# Nanobody swaps against a Bacteroidota GIY-YIG domain-containing protein

The target is a GIY-YIG domain-containing protein from Bacteroidota: MRDICCYILWSDMLMKFYTGACQFSLKDRIEKHNNGFYRGQHFSKQANDWRLFLKIEAIDYSHTIRIEQKVKSMKSSINIRNLKKYPELVENLKDSTRN

The starting nanobody, numbered sequentially like the target, is: QVQLVESGGGLVRPGGSLRLSCAASGSSLSDYDMGWYRQAPGKQRELVARITRGGSPGYADSVKGRFTISRDNAKNAVYLQMNSLKPEDTAVYYCNAADILDVDEQYWGQGTQVTVSS

Computed backbone of the complex, before any changes:
């Protein structure tokens, strides 16, 4: 089974969201985020505690990418939290990025 | 459906050590990422250490090099070894079990008090 979605992760360690796009297993993708090797001083705050905050299903992978870019453009944690609190905002986001 | 019980807290002098234990019942811990959080009076609860279900640990900067998280899936338990304790480590420590596919699906213990004082 494939997960064709934009996903938003949360880390308590970093107090940050991360937004990505997926076309295969979402669970495997999150595990790779948490098990990824980290080197160098610039990544000393890399976290292993990413958890799925919101999954936004898309029509195809190109739609997933457009959703991802729109979410990243929000740049506000308040806007991201509102997506989960108000499902109509997610539907509007999916509709406005459809084509 | 996962019940978590912490133990091992207490009063210790600065520079001392404590080992916290978290015993789980109701479900196997092998499917969860586990963590230790702490909350001092008047402050928000903060993540101190986390260990993935595959055994990869991570730590807050304030405790790196002093604290070690471990898990023993056969005993259905998680541990936090705390060395070189400081007064700022004084808090109630909570064990947490979390599902990586839902940030809202998580389970908490009752907490155990750690006090670091002269």
């Amino acid at each position: 089974m494939r997960d064709i979605c934009c996903y938003i992760l949360w880390s308590d360690m970093l107090m940050k969201f991360y937004t990505g796009a997926c076309q295969f297993s979402l669970k495997d993708r999150i595990e790779k985020h948490n098990n990824g090797f980290y080197r160098g001083q610039h990544f000393s705050k890399q976290a292993n505690d990413w958890r799925l905050f919101l999954k936004i299903e898309a029509i195809d992978y190109s739609h997933t990418i457009r959703i991802e870019q729109k979410v990243k453009s929000m740049k506000s944690s308040i806007n991201i939290r509102n997506l989960k609190k108000y499902p109509e905002l997610v539907e509007n986001l999916k509709d406005s990025t459809r084509n | 459906q996962v019940q978590l019980v912490e133990s091992g807290g207490g009063l210790v002098r600065p520079g001392g050590s404590l080992r916290l234990s978290c015993a789980a019942s109701g479900s196997s811990l092998s499917d969860y990422d586990m963590g230790w959080y702490r909350q001092a009076p008047g402050k928000q609860r903060e993540l101190v250490a986390r260990i993935t279900r595959g055994g990869s640990p991570g730590y807050a900067d304030s405790v790196k090099g002093r604290f070690t998280i471990s898990r023993d899936n056969a005993k259905n338990a998680v541990y936090l070894q705390m060395n070189s304790l400081k007064p700022e480590d004084t808090a109630v420590y909570y064990c947490n079990a979390a599902d990586i596919l839902d940030v809202d699906e998580q389970y908490w213990g009752q907490g155990t008090q750690v006090t670091v004082s002269s």

Every structure here is predicted, and every binding outcome comes from scoring those modelled interfaces, not from measurement.

## CDR3 and position 52 in CDR2

Swapping D to L at position 104 in CDR3 gives a large predicted loss. The aspartate forms a salt bridge with target K84, which leucine cannot do. The model finds no reliable placement for this variant, so blaming the missing charge is an inference.

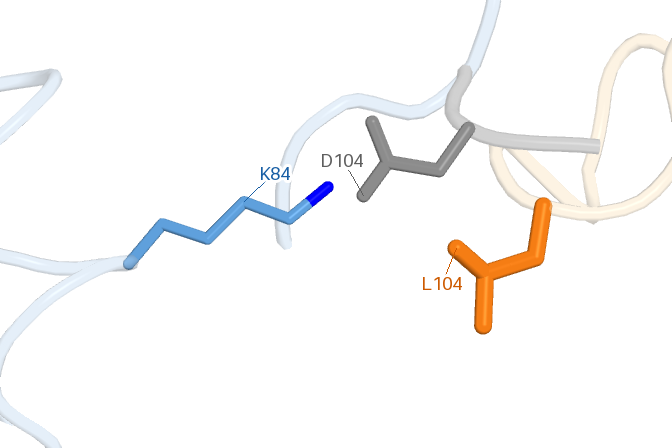
D to L at position 104, overlaid on the parent's pose near target K84, with the old side chain gray, the new one orange and target residues blue. In every panel, a dashed line is a polar contact in that particular model; the description keeps to bonds found in a majority of the models.

With I to V at position 100, the variant is inferior by the score. Valine keeps the backbone hydrogen bond to target L52 and still rests against I30, but no longer reaches E31. New hydrogen bonds appear elsewhere, so the contacts give no clear explanation.

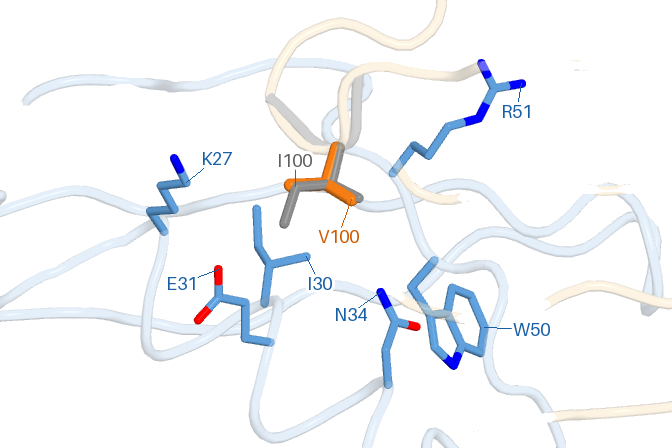
I to V at position 100, with target I30, E31 and their neighbors.

T to P at position 52 in CDR2 makes the nanobody less likely to bind, by the model. Both residues lie against target N48. The cost may instead come from proline's constrained backbone or its lack of a hydrogen-bond donor.

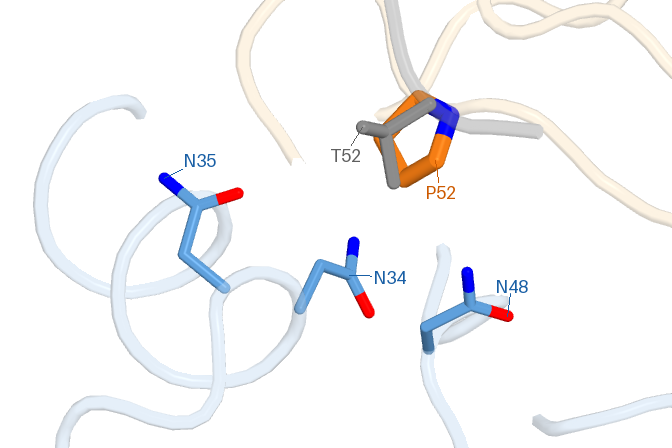
T to P at position 52, with target N34, N35 and N48.

D to S at position 104 is a predicted loss. Serine gives up the salt bridge to target K84, and binder V103 loses its backbone pairing with target L52, despite contacts gained elsewhere. The aspartate may therefore help hold the adjoining loop against the target strand.

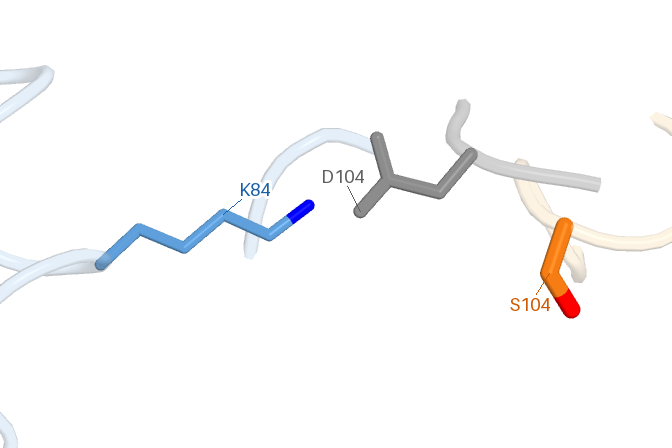
D to S at position 104, with target K84.

## CDR1 and the neighboring loops

Combining D to I at position 31 with D to S at position 99 is inferior by the score. Position 31 has no consistent target contact either way, and position 99 only grazes target R51. Binder R50 and Q106 lose hydrogen bonds to target N48 and R51, respectively, while binder V103 gains one to R51. The effect looks indirect and cannot be assigned to either swap.

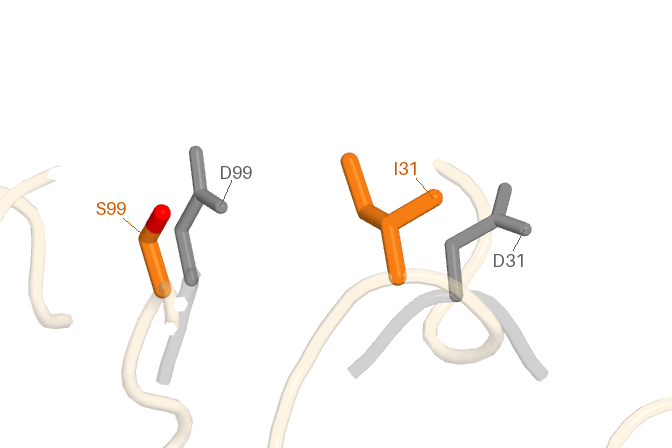
D to I at position 31 and D to S at position 99, with no target residue near enough to draw.

D to Q at position 33 in CDR1 brings a predicted gain. The aspartate only brushes target N34 and N48, whereas glutamine hydrogen-bonds to the N48 backbone and sits against D49. A longer, neutral side chain plausibly suits this acidic spot. Binder R50 loses its bond to target N48, and binder V103 gains one to target R51. This variant becomes the parent sequence.

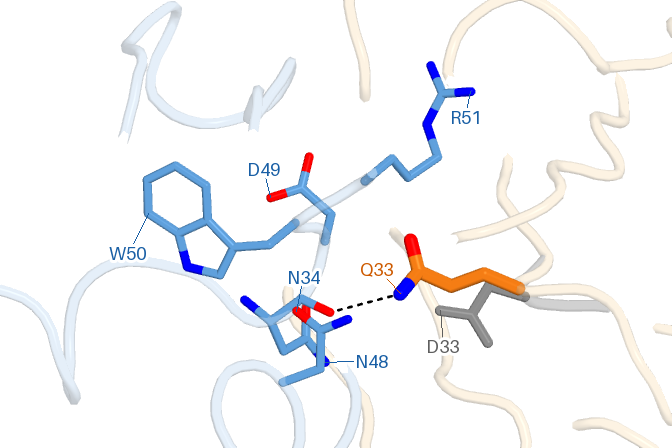
D to Q at position 33, with target N34, N48, D49, W50 and R51.

## CDR2 and CDR3 along the target's helices and strand

T to Y at position 52 leaves the score about level. Threonine's packing against target N34 and N48 gives way to packing and a hydrogen bond with E31, which binder I100 stops touching. Binder D31 and G55 pick up contacts with target K27 and N35, respectively. It looks like an even trade, and the parent sequence stays.

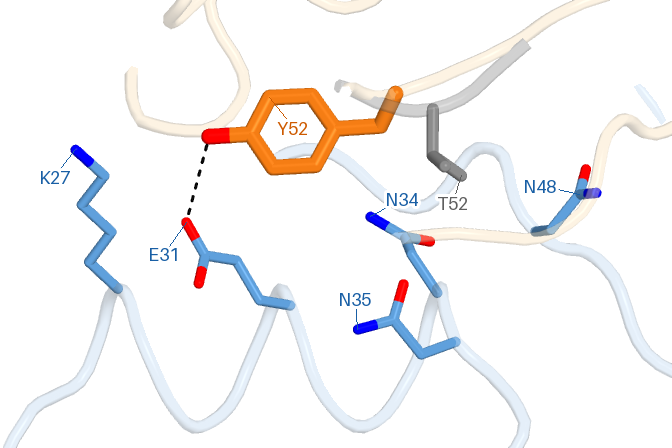
T to Y at position 52, with target K27, E31, N34, N35 and N48.

A variant with L to V at position 101 is less likely to bind, by the model. Valine still touches target K27, but binder V103 loses its packing against target R51 and F53 and its backbone pairing with L52. Branching close to the backbone may shift the loop off that strand.

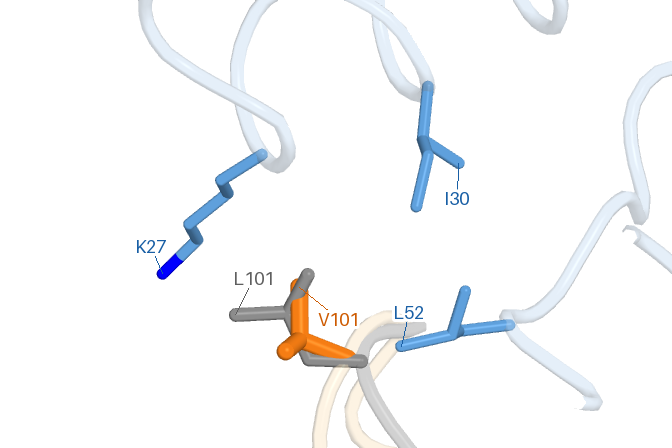
L to V at position 101, with target K27, I30 and L52.

R to K at position 50, together with L to Q at position 101, produces a predicted loss. The two positions keep their packing against target D49 and K27, respectively. Lysine puts positive charge near target R51, but so does the arginine in the starting design, and the contacts single out neither swap.

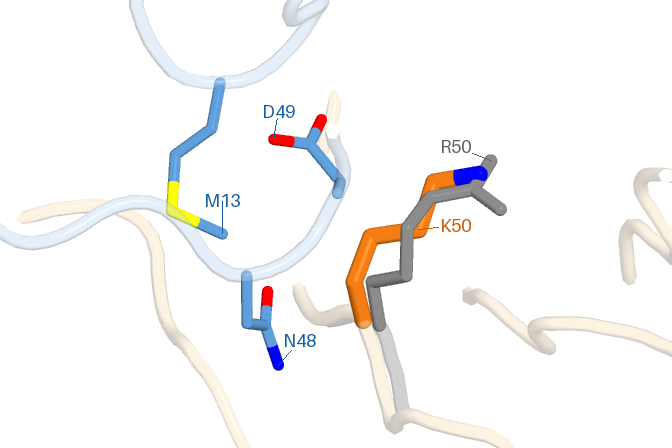
R to K at position 50, with target M13, N48 and D49.

Pairing R to A at position 53 with Y to R at position 59 makes little predicted difference, and neither is kept. Alanine removes both a salt bridge to target E31 and a like-charge approach to target K27, effects that may cancel. Position 59 only skims target M13 before and after.

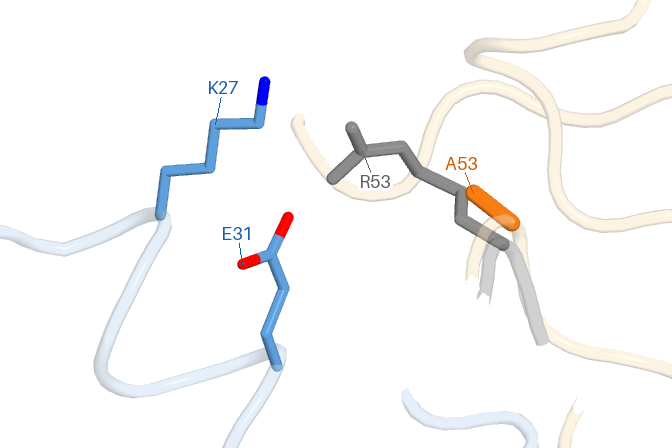
R to A at position 53, with target K27 and E31.

D to P at position 104 is far inferior by the score. The model cannot place this variant with confidence. Proline has no charge to offer target K84, and it may also distort the loop beside binder V103.

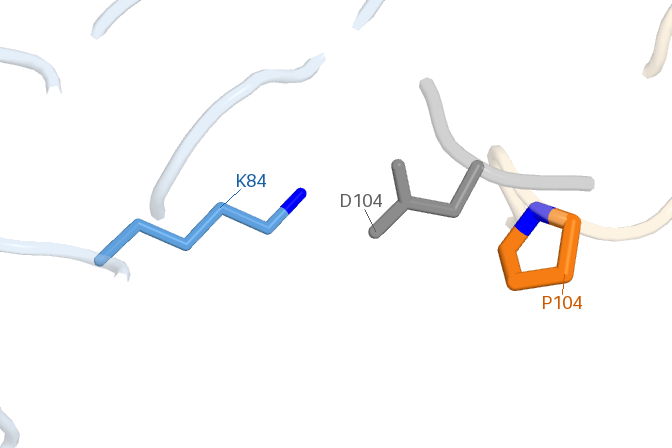
D to P at position 104, with target K84.

After D to F at position 99, the nanobody is about as likely to bind, by the model. A glancing contact with target R51 becomes a backbone hydrogen bond, and binder D31 pairs with target K27. Perhaps offsetting this, binder Q33, Y37 and L47 lose contacts with target N48, D12 and M13, respectively. The swap is not carried forward.

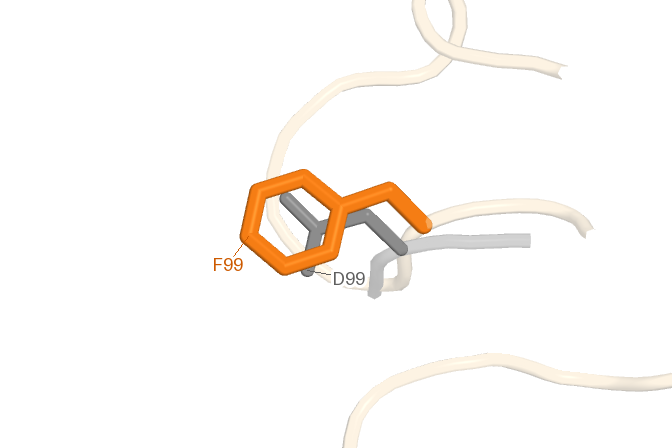
D to F at position 99, with no target residue near enough to draw.

L to I at position 101 comes out as a predicted loss. Isoleucine adds target L26 and L52 to the K27 contact, yet binder V103 loses the same strand contacts as with valine at 101. Both replacements are beta-branched, which suggests that loop shape matters more here than extra packing.

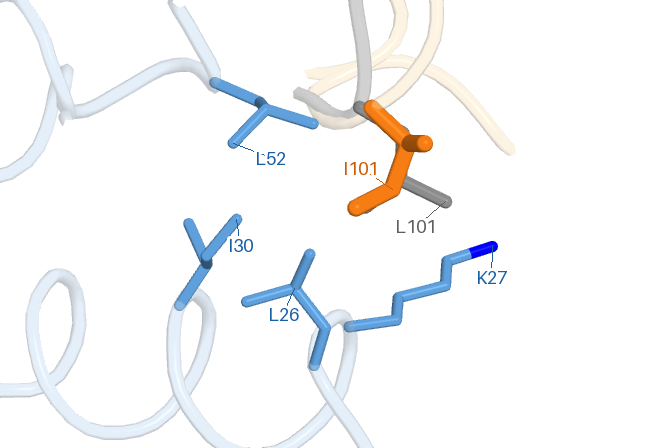
L to I at position 101, with target L26, K27, I30 and L52.

## Around target residues N48 to F53

Q to R at position 33 leaves the variant much less likely to bind, by the model. Glutamine's contacts with target N48 and D49 disappear, and the arginine lands near target R51, where repulsion is a likely cost. Binder R50 also leaves target D49 and bonds to the N34 backbone.

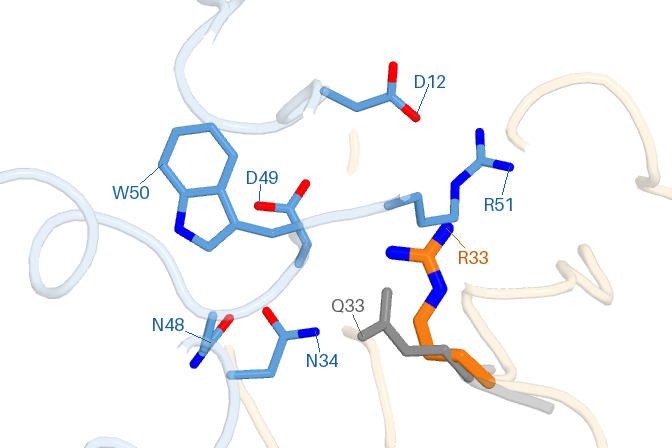
Q to R at position 33, with target N48, D49, R51 and their neighbors.

T to N at position 52 plus I to P at position 100 is superior by the score. Asparagine replaces threonine's packing with a hydrogen bond to the target N34 backbone. Proline drops the packing against target I30 and E31 but keeps the backbone bond to L52, possibly stiffening the loop in a useful shape. Nearby, binder Q33 moves its hydrogen bond from target N48 to the W50 backbone, and binder R53 no longer crowds target K27. Neither swap can be credited alone, and both enter the parent sequence.

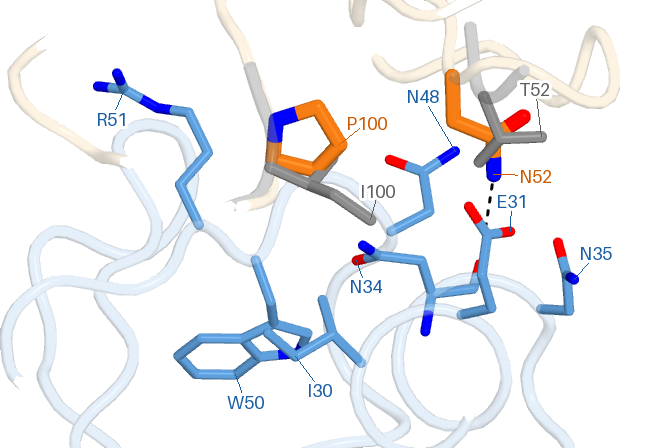
T to N at position 52 and I to P at position 100, with target I30, E31, N34, N48 and their neighbors.

V to N at position 103 causes a large predicted loss. Valine lies against target L52 and F53 while its backbone bonds to R51 and L52. No dependable pose emerges with asparagine, whose polar amide probably suits this hydrophobic patch poorly.

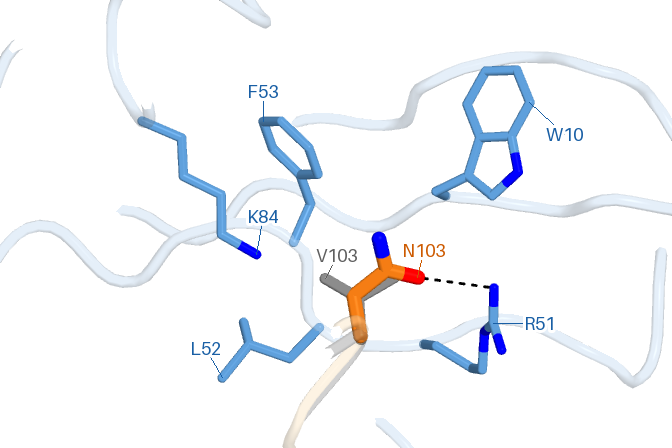
V to N at position 103, with target W10, R51, L52, F53 and K84.

With D to S at position 99, the variant is more likely to bind, by the model, and becomes the parent sequence. Where aspartate hardly meets target R51, serine makes a backbone hydrogen bond to it. Binder Q33 and D102 also gain contacts with R51, and binder N52 bonds to the target N48 backbone. A small, neutral residue may let the loop settle around the arginine. The earlier predicted loss involving this swap could reflect its partner at position 31 or the different parent.

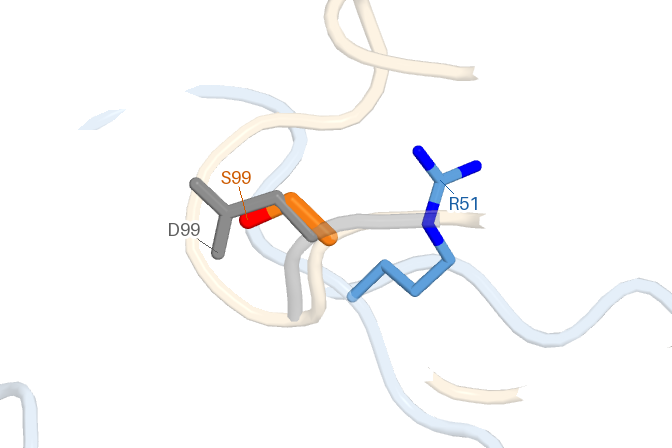
D to S at position 99, with target R51.

## The whole interface

The best design overall carries Q33, N52, S99 and P100 and is far superior to the start by the score: QVQLVESGGGLVRPGGSLRLSCAASGSSLSDYQMGWYRQAPGKQRELVARINRGGSPGYADSVKGRFTISRDNAKNAVYLQMNSLKPEDTAVYYCNAASPLDVDEQYWGQGTQVTVSS

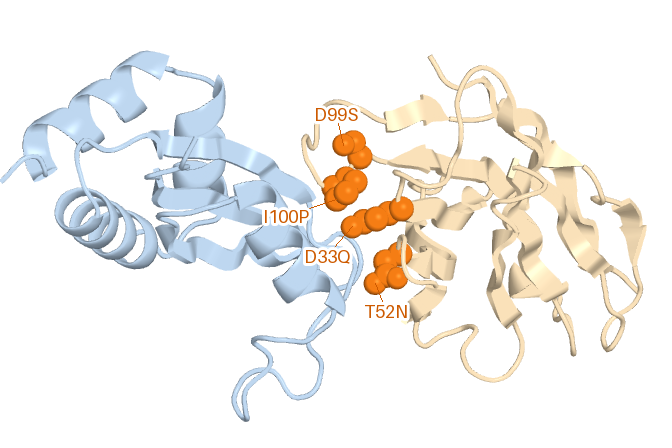
The final complex, with the target pale blue, the binder pale orange and side chains that differ from the start as orange spheres.

The predictions favor a CDR3 that lies along target R51 to F53, with binder positions 100 and 103 pairing with the L52 backbone. That arrangement appears to want a hydrophobic valine at 103, an acidic residue at 104 for target K84, leucine at 101 and, in the final loop, serine at 99.

Beside the target's N48 loop, they favor neutral amides that can bond to backbone: glutamine at binder position 33 and asparagine at 52, the latter tested only with proline at 100. Binder Y37, L47 and R50 cover target D12, M13 and D49, though no variant isolates their roles. The salt bridge from binder R53 seems dispensable.

By the model, the swaps to avoid are those that remove the charge at 104, put a polar amide at 103, introduce beta-branching at 101, put proline at 52, shorten isoleucine to valine at 100, or set an arginine at 33 beside target R51.